# Editing a minibinder against an Arthrobacter HPt domain protein

A lone phenylalanine, the only aromatic residue in the site, sat among leucines, a valine and a methionine, with a run of acidic residues along one side. This surface belonged to an HPt domain-containing protein from Arthrobacter, and the binder facing it was a helical design of 91 residues. All structures were predicted, and every effect on binding was computed from them rather than measured.

Target sequence: MCGRPIDGQEGGSNMPKVAPLVSLEALRRLAAELEDEETCRTFVGSFIGTWDERQARLRQAIQASDAKAAMDVVLSVKVSSAMAGAGRLSQLAGNLQVMLLRLGEDIRTSCTMDLFEEIRACGCATMVQLQADYLEPQTGDRGI

Starting binder: MAEAEKKYKELARILADLFIEMKDEGKTLEEIRKELRKVFNEFVKENPDVLEYYYYQRPNGKAPLAVILGNDKNGNDEEEIGKAVKKLLKL

The two are predicted to dock like this:
Amino acid sequence: MCGRPIDGQEGGSNMPKVAPLVSLEALRRLAAELEDEETCRTFVGSFIGTWDERQARLRQAIQASDAKAAMDVVLSVKVSSAMAGAGRLSQLAGNLQVMLLRLGEDIRTSCTMDLFEEIRACGCATMVQLQADYLEPQTGDRGI
Amino acid sequence: MAEAEKKYKELARILADLFIEMKDEGKTLEEIRKELRKVFNEFVKENPDVLEYYYYQRPNGKAPLAVILGNDKNGNDEEEIGKAVKKLLKL
């Protein structure tokens, strides 16, 4: 219990919350809205299976300073990640969306590439966790 | 996102046409929505990226596909259903 502001030492400012890498609760909500678990599993499988291509398209768009293509991909990442329970990846994609809107046409900057690298690393970790925790349930401890 | 929008427009036409056909056959709203759900989910299984555009529209209020599928809490309003079908046919 704790966390009193004067003890925590921050005068009225709140630390930003870090979104989870994967939320199984969000996936349960998606499956409920679809009214079909198999459709939800198919979506997640496609989300994982197309990640390498999607991140490559984003990198290429930034390197070419193609703001329209970069915006298209980052929006796709933001929305699809939120649906798949990948809140951290979605948050990073949202941060890049804001950066791209502010920069306009000259988007090939070191800040843009740094944020892209965060997205790439987070996405790779996200796909591993979705595979392990959602698609391929672990059998637990088998001690032979 | 642009490819997801193209697939969404295709799905929208399929579902709007099915809605009208079943209504003309005298089916109940419950019967219609059960069939629309099946077709929607089958299309999504073949084209998972269509969900990106479906969900992209949802924060803007009454998305027409959500209305005819029954995913909108005002989905039993006959006037709103009719508006949604018309919007889907225009895509």

The binder's helix 2 met the acidic side, where its R37 and K45 formed salt bridges with target E35 and D36. On helix 3, binder P48, L51 and Y55 covered the target's hydrophobic patch around F43 and M83, while binder E52 and R58 paired with target R54 and E33.

## Design 1: Y55T/R58K

What Y55T/R58K did to predicted binding was weaken it. On helix 3, binder Y55 had rested against target L30, E33 and M83 and hydrogen-bonded to E33. The smaller threonine touched target V79 and M83 instead. Binder K58 kept the salt bridge to target E33, so losing the tyrosine seemed the likelier cost. The starting design remained the best so far.

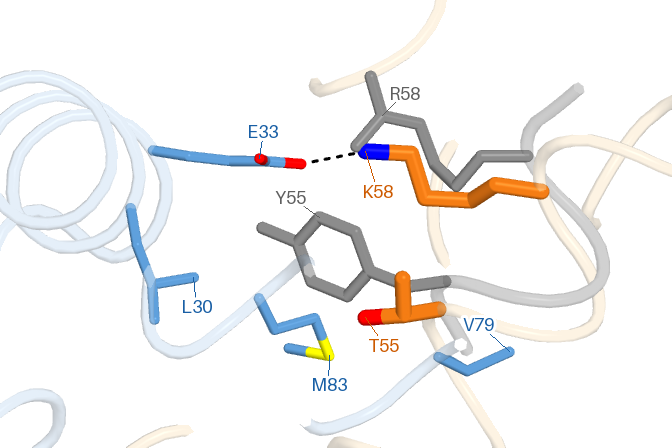
Y55T/R58K beside target L30, E33, V79 and M83, with old side chains in gray, new ones in orange and target residues in blue. Here and below, any dashes link polar atoms that lie close in one sampled model; the text goes by what most predictions agree on, which may be fewer bonds.

## Design 2: F40L/E52H

In silico, F40L/E52H sharply lowered affinity and was dropped. Binder F40, on helix 2, had only grazed target L34, whereas binder E52 had a salt bridge to target R54, a hydrogen bond to S76 and contact with S80. A mostly neutral histidine would forfeit that charge pair, but the variant could not be placed reliably on the target, leaving the cause uncertain.

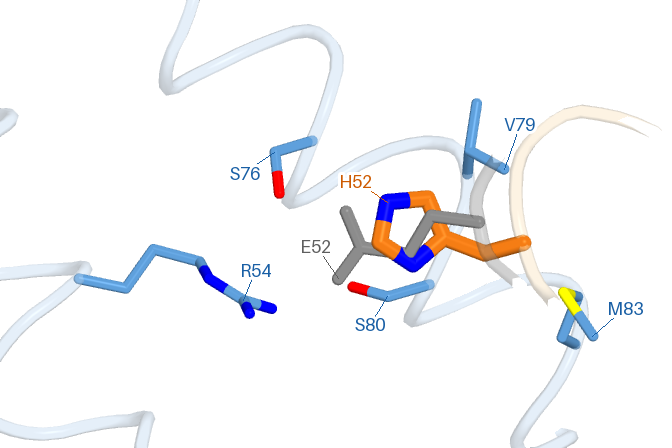
E52H with target R54, S76, V79, S80 and M83.

## Design 3: R37E/E52H

The short version for R37E/E52H: likely much worse binding, so neither edit stayed. Binder R37 had paired with target E35 and hydrogen-bonded to the backbone of target E33. No dependable complex emerged. A glutamate facing that acidic stretch would plausibly be repelled, although its effect could not be separated from that of E52H.

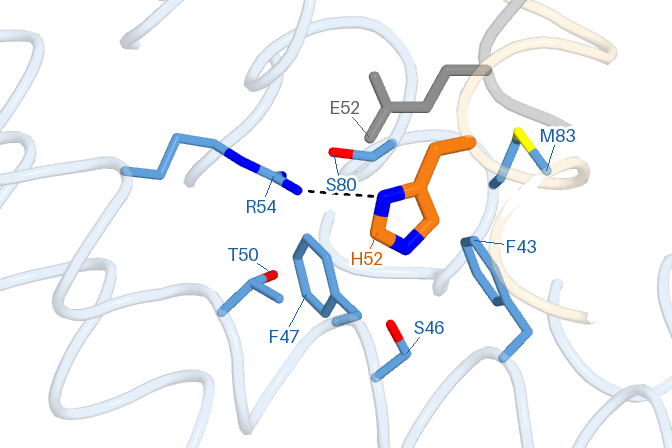
E52H amid target F43, S46, R54, S80 and M83.

## Design 4: V44A/L51V

Following V44A/L51V, the binder was predicted to bind far less tightly, and the pair was discarded. Binder V44, on helix 2, had touched target T39, and binder L51 had nestled among target L34, F43 and M83. Shortening both side chains probably left hydrophobic space unfilled, though the new arrangement was too uncertain to inspect.

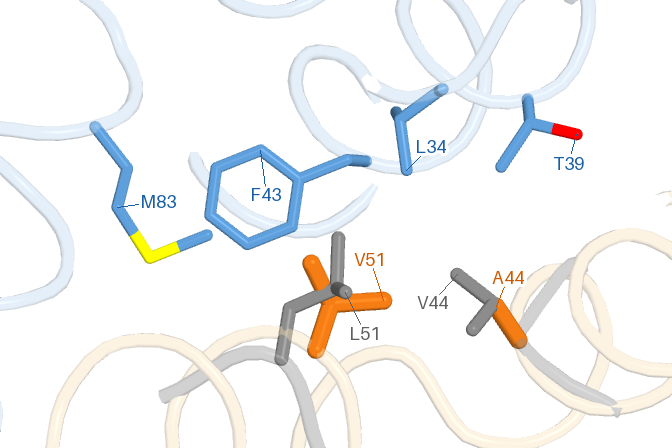
V44A/L51V with target L34, T39, F43 and M83.

## Design 5: E25K/R58K

E25K/R58K yielded a binder expected to grip about as firmly as the starting design, which stayed in place. Binder position 25, on helix 1, had no lasting target contact with either charge. Binder K58 lost the salt bridge to target E33 this time, while binder N41 gained contact with target T39. The bridge therefore looked dispensable here.

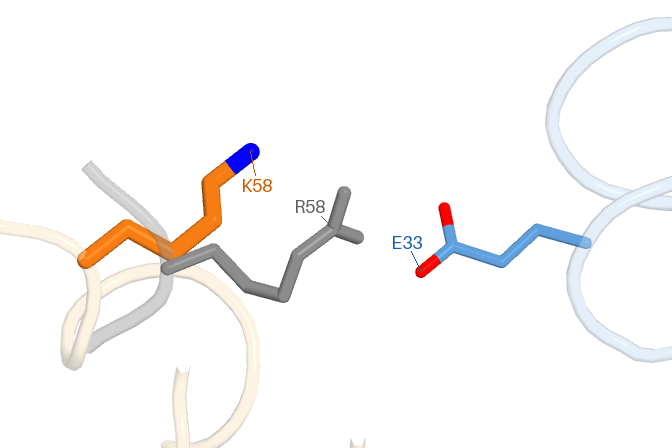
R58K beside target E33.

## Design 6: K45W/L51T

With K45W/L51T introduced, computed affinity fell steeply, and both edits were left behind. Binder K45 had paired with target D36 and lain along E38, T39 and T42. Tryptophan removed that positive charge, and threonine put a small polar group where binder L51 had met the hydrophobic patch. Either could have hurt, and the prediction offered no trustworthy placement.

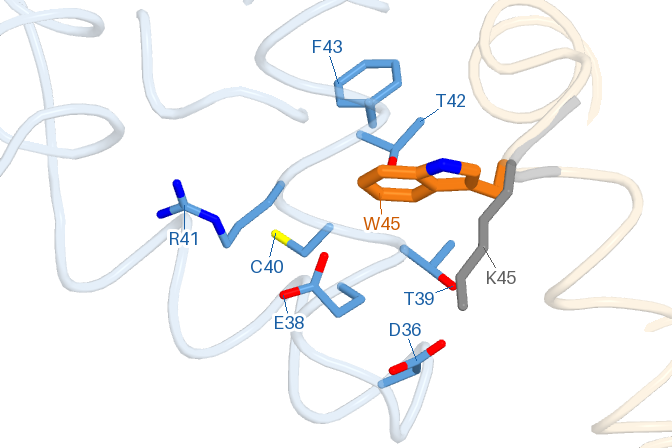
K45W, laid onto the earlier design's pose, with target D36, E38, T39 and T42.

## Design 7: P48I

What P48I did was weaken modelled binding, so the proline stayed. Early in helix 3, binder P48 had sat against target F43 and S46. Isoleucine touched target T42 and F43 instead, and binder A2 lost its backbone hydrogen bond to target D72. Proline often suits a helix's first turn, and its compact ring may have fitted this surface better.

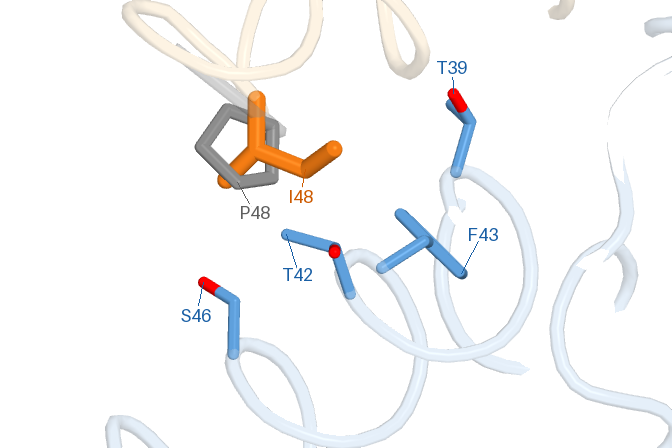
P48I with target T39, T42, F43 and S46.

## Design 8: P64A

In silico, P64A left affinity about where it was, and it was not kept. Neither side chain at this helix 4 position engaged the target consistently. Elsewhere, binder N71 gained contact with target E33, and binder M1 let go of target D72, L75 and V79, hinting that the binder's first residue was not essential.

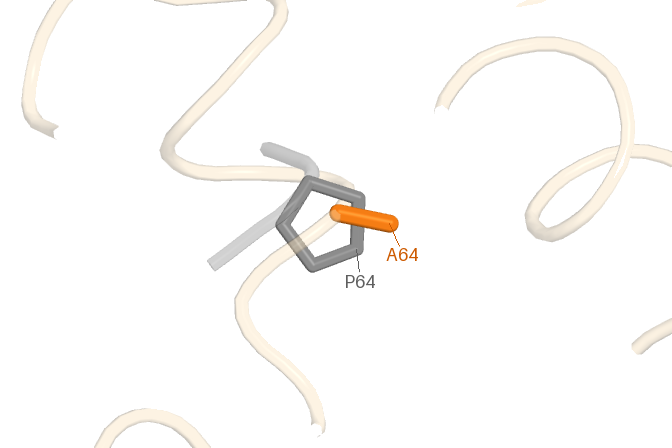
P64A, with no target residue near enough to be drawn.

## Design 9: K45R/K62D

The short version for K45R/K62D: likely better binding, making this the best design so far. Binder R45 preserved the lysine's contacts, including the salt bridge to target D36, and added a bridge to target E38 and a hydrogen bond to T39. Binder N41 also gained a hydrogen bond and packing with target T39.

Arginine's broad charged tip can serve several partners at once, which plausibly suited this acidic corner. Binder loop position 62 had no stable target contact before or after, but the edits were not tested apart, and both were carried forward.

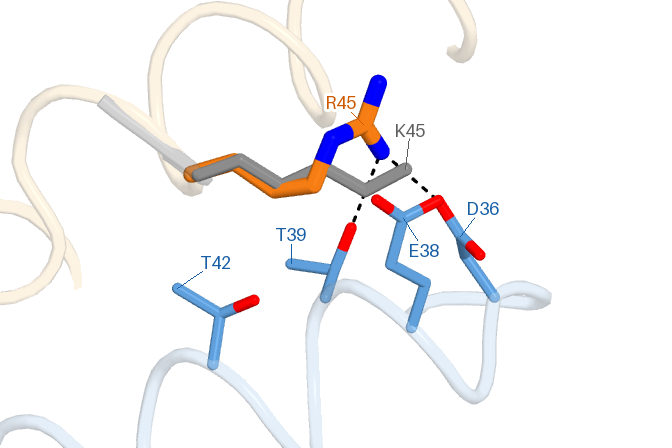
K45R with target D36, E38, T39 and T42.

## Design 10: F40I/E52K

Following F40I/E52K, the binder was expected to hold the target much less tightly, and design 9 stood. In that design, binder F40 had leaned on target L34 and binder E52 had paired with target R54. Lysine would turn that attraction into repulsion, but without a reliable structure or separate edits, this remained an inference.

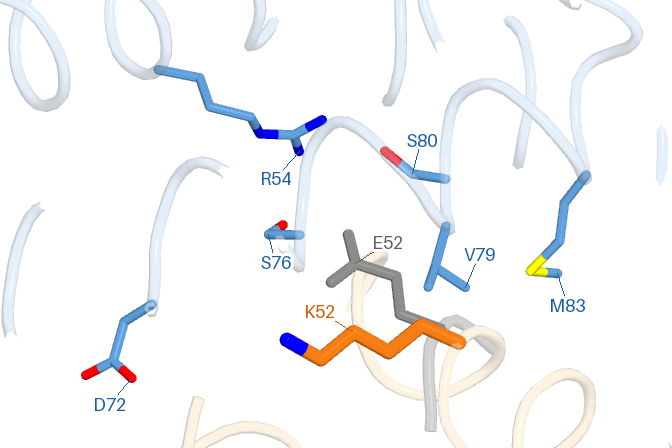
E52K with target R54, D72, S76, V79 and S80.

## Design 11: N41K/Y56F

N41K/Y56F yielded a binder with a far weaker predicted grip, and it was set aside. On helix 2, binder N41 had hydrogen-bonded to target T39 and the backbone of L34; lysine kept only a contact with target D36. On helix 3, binder F56 retained the tyrosine's contact with target V79 but lost L75. Binder R37 also lost hydrogen bonds to the target backbone, and binder R45 left target T42, suggesting that helix 2 had been unsettled.

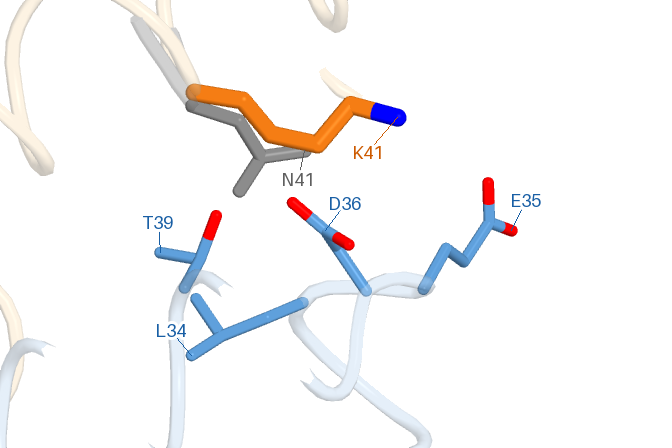
N41K with target L34, E35, D36 and T39.

## Design 12: E42K

With E42K introduced, predicted affinity held roughly steady, and the edit was not adopted. Although it sat on helix 2, binder position 42 made no persistent target contact as glutamate or lysine. Positive charge on this helix apparently added little without a partner in reach.

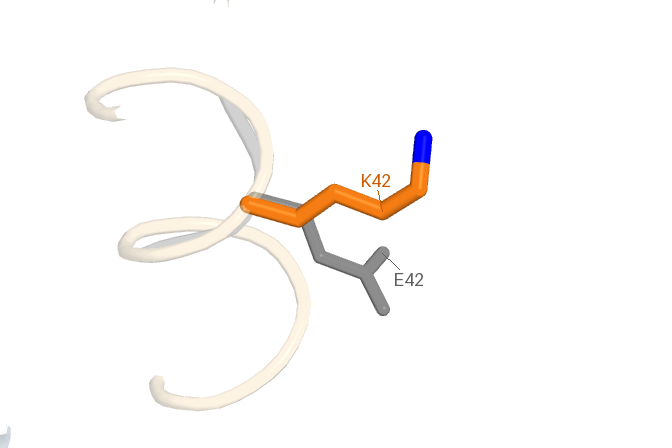
E42K, with no target residue close enough to appear.

## Design 13: P59W

What P59W did to computed binding was strengthen it, giving a new best design so far. Binder P59, on helix 3, had made no regular contact with the target. Tryptophan reached target K78 and V79, and its large ring probably benefited from covering the valine and the lysine's hydrocarbon stem. Binder E52 also gained packing against target S76, while binder M1 lost its contacts with target D72, L75 and V79.

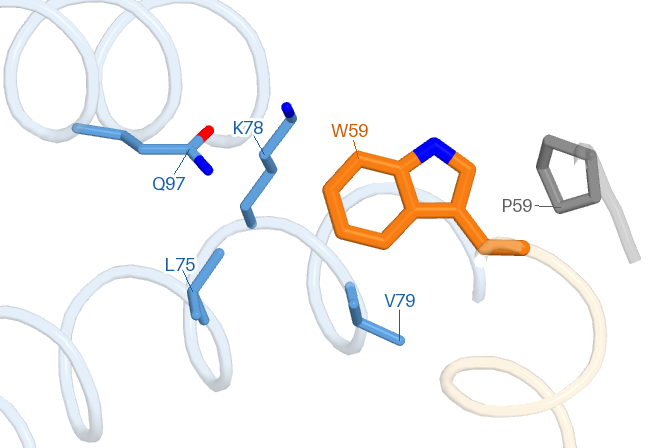
P59W with target L75, K78, V79 and Q97.

## Design 14: Y55R

In silico, Y55R lowered affinity, so design 13 remained the base. Arginine made a salt bridge with target E33 and touched V79 and M83, but gave up the tyrosine's packing against target L30 and E33. Binder N71 lost its contact with target E33 too. The new charge pair apparently did not repay what was lost.

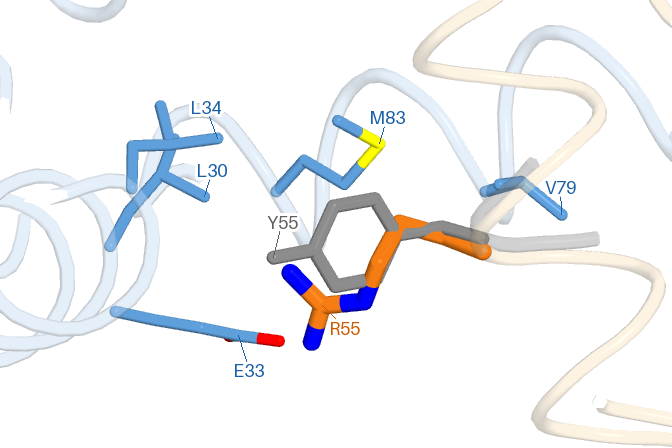
Y55R with target L30, E33, L34, V79 and M83.

## Design 15: E52R/N71P

The short version for E52R/N71P: likely far worse binding, and neither edit survived. Binder R52 still hydrogen-bonded to target S76 and touched V79 and S80, but the salt bridge to target R54 was gone. In a binder loop, N71P removed a contact with target E33. Positive charge near target R54 was again a plausible problem, though proline may also have strained the loop.

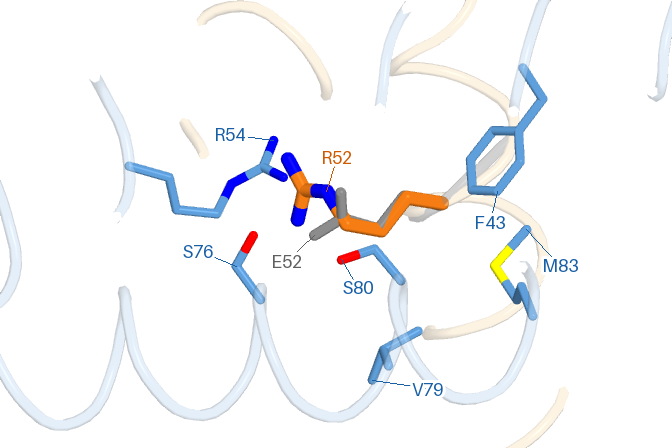
E52R with target F43, R54, S76, V79 and S80.

## Design 16: E52T/Y55E

Following E52T/Y55E, the binder was predicted to bind more tightly and became the best design so far. Binder T52 kept contact with target V79 and S80 but surrendered the bridge to R54 and the hydrogen bond to S76. Binder E55 touched target V79 and M83, lost L30, and brought its negative charge close to target E33.

Elsewhere, binder M1 and R37 regained hydrogen bonds with target D72 and the E33 backbone, and binder N41 traded its hydrogen bond to target T39 for packing. Binder D49 also paired with target R54 in this design, perhaps covering for the missing glutamate. Still, the edited residues' own contacts did not explain the gain, and neither edit could be credited alone.

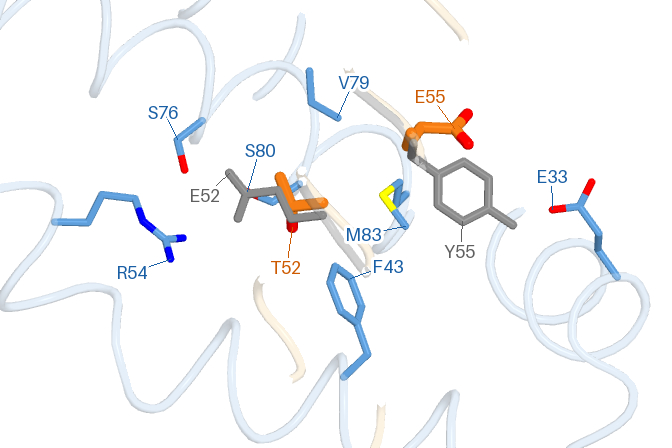
E52T/Y55E with target E33, R54, S76, V79, S80 and M83.

## Design 17: Y56R

Y56R yielded a binder modelled to grip about as firmly as design 16, so the tyrosine stayed. Arginine maintained contact with target L75 and V79, adding a salt bridge to D72 and a hydrogen bond to S76. Meanwhile, binder T52 replaced M1 against target S76, and binder P48 slipped off target F43. The gains and losses may have cancelled.

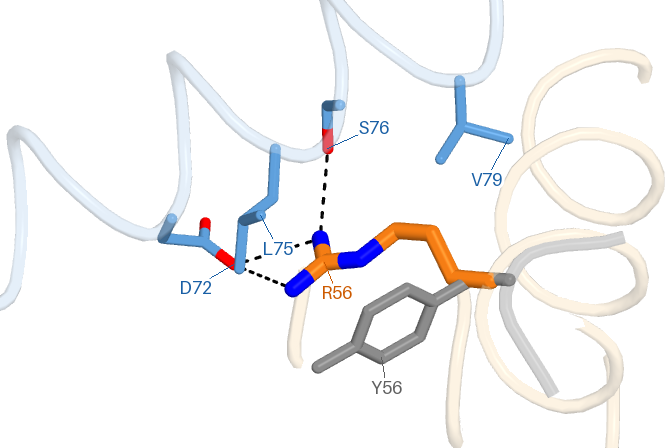
Y56R with target D72, L75, S76 and V79.

## Design 18: T52E/W59P

With T52E/W59P introduced, expected affinity fell sharply, and both reversions were rejected. Binder E52 recovered its bonds to target R54 and S76, but binder D49 lost its own bridge to that arginine. Proline gave up the tryptophan's contacts with target K78, V79 and A82. Given design 13, losing the tryptophan probably mattered, although T52E could have contributed.

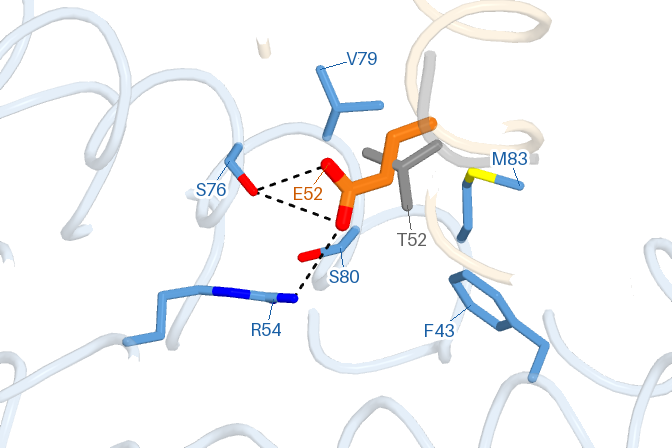
T52E with target F43, R54, S76, V79 and S80.

## The final design: K45R/E52T/Y55E/P59W/K62D

Design 16 was the best overall. Its interface was predicted with confidence, and its computed binding was far better than that of the start.

Final binder: MAEAEKKYKELARILADLFIEMKDEGKTLEEIRKELRKVFNEFVRENPDVLTYYEYQRWNGDAPLAVILGNDKNGNDEEEIGKAVKKLLKL

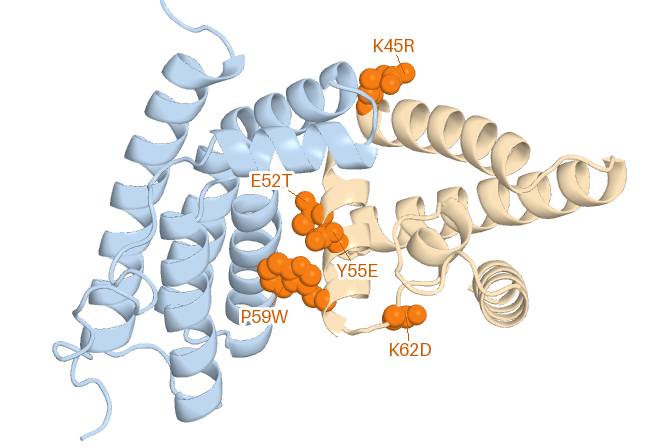
The whole final complex, with the target in pale blue, the binder in pale orange and side chains that differ from the start as orange spheres.

## What this target wanted from a binder

Along the target's acidic side, the predictions favored positive residues within reach of a partner: binder R37 at target E35, and binder R45 at target D36 and E38. Between them, the binder's short, neutral N41 hydrogen-bonded to the target backbone.

On helix 3, they favored a compact P48 and a full-sized hydrophobic L51 against target F43 and its neighbors, with binder Y56 over target L75 and V79. A large aromatic at binder position 59, covering target K78, V79 and A82, was the only predicted gain traced to a single edit. Binder T52 and E55 were favored as a pair, with binder D49 meeting target R54.

The predictions argued against isoleucine at binder position 48 and arginine at 55. With less certainty, because the edits came in pairs, they also disfavored histidine, lysine or arginine at 52, smaller residues at 51, threonine at 55, lysine at 41, and removing the positive charge at 37 or 45.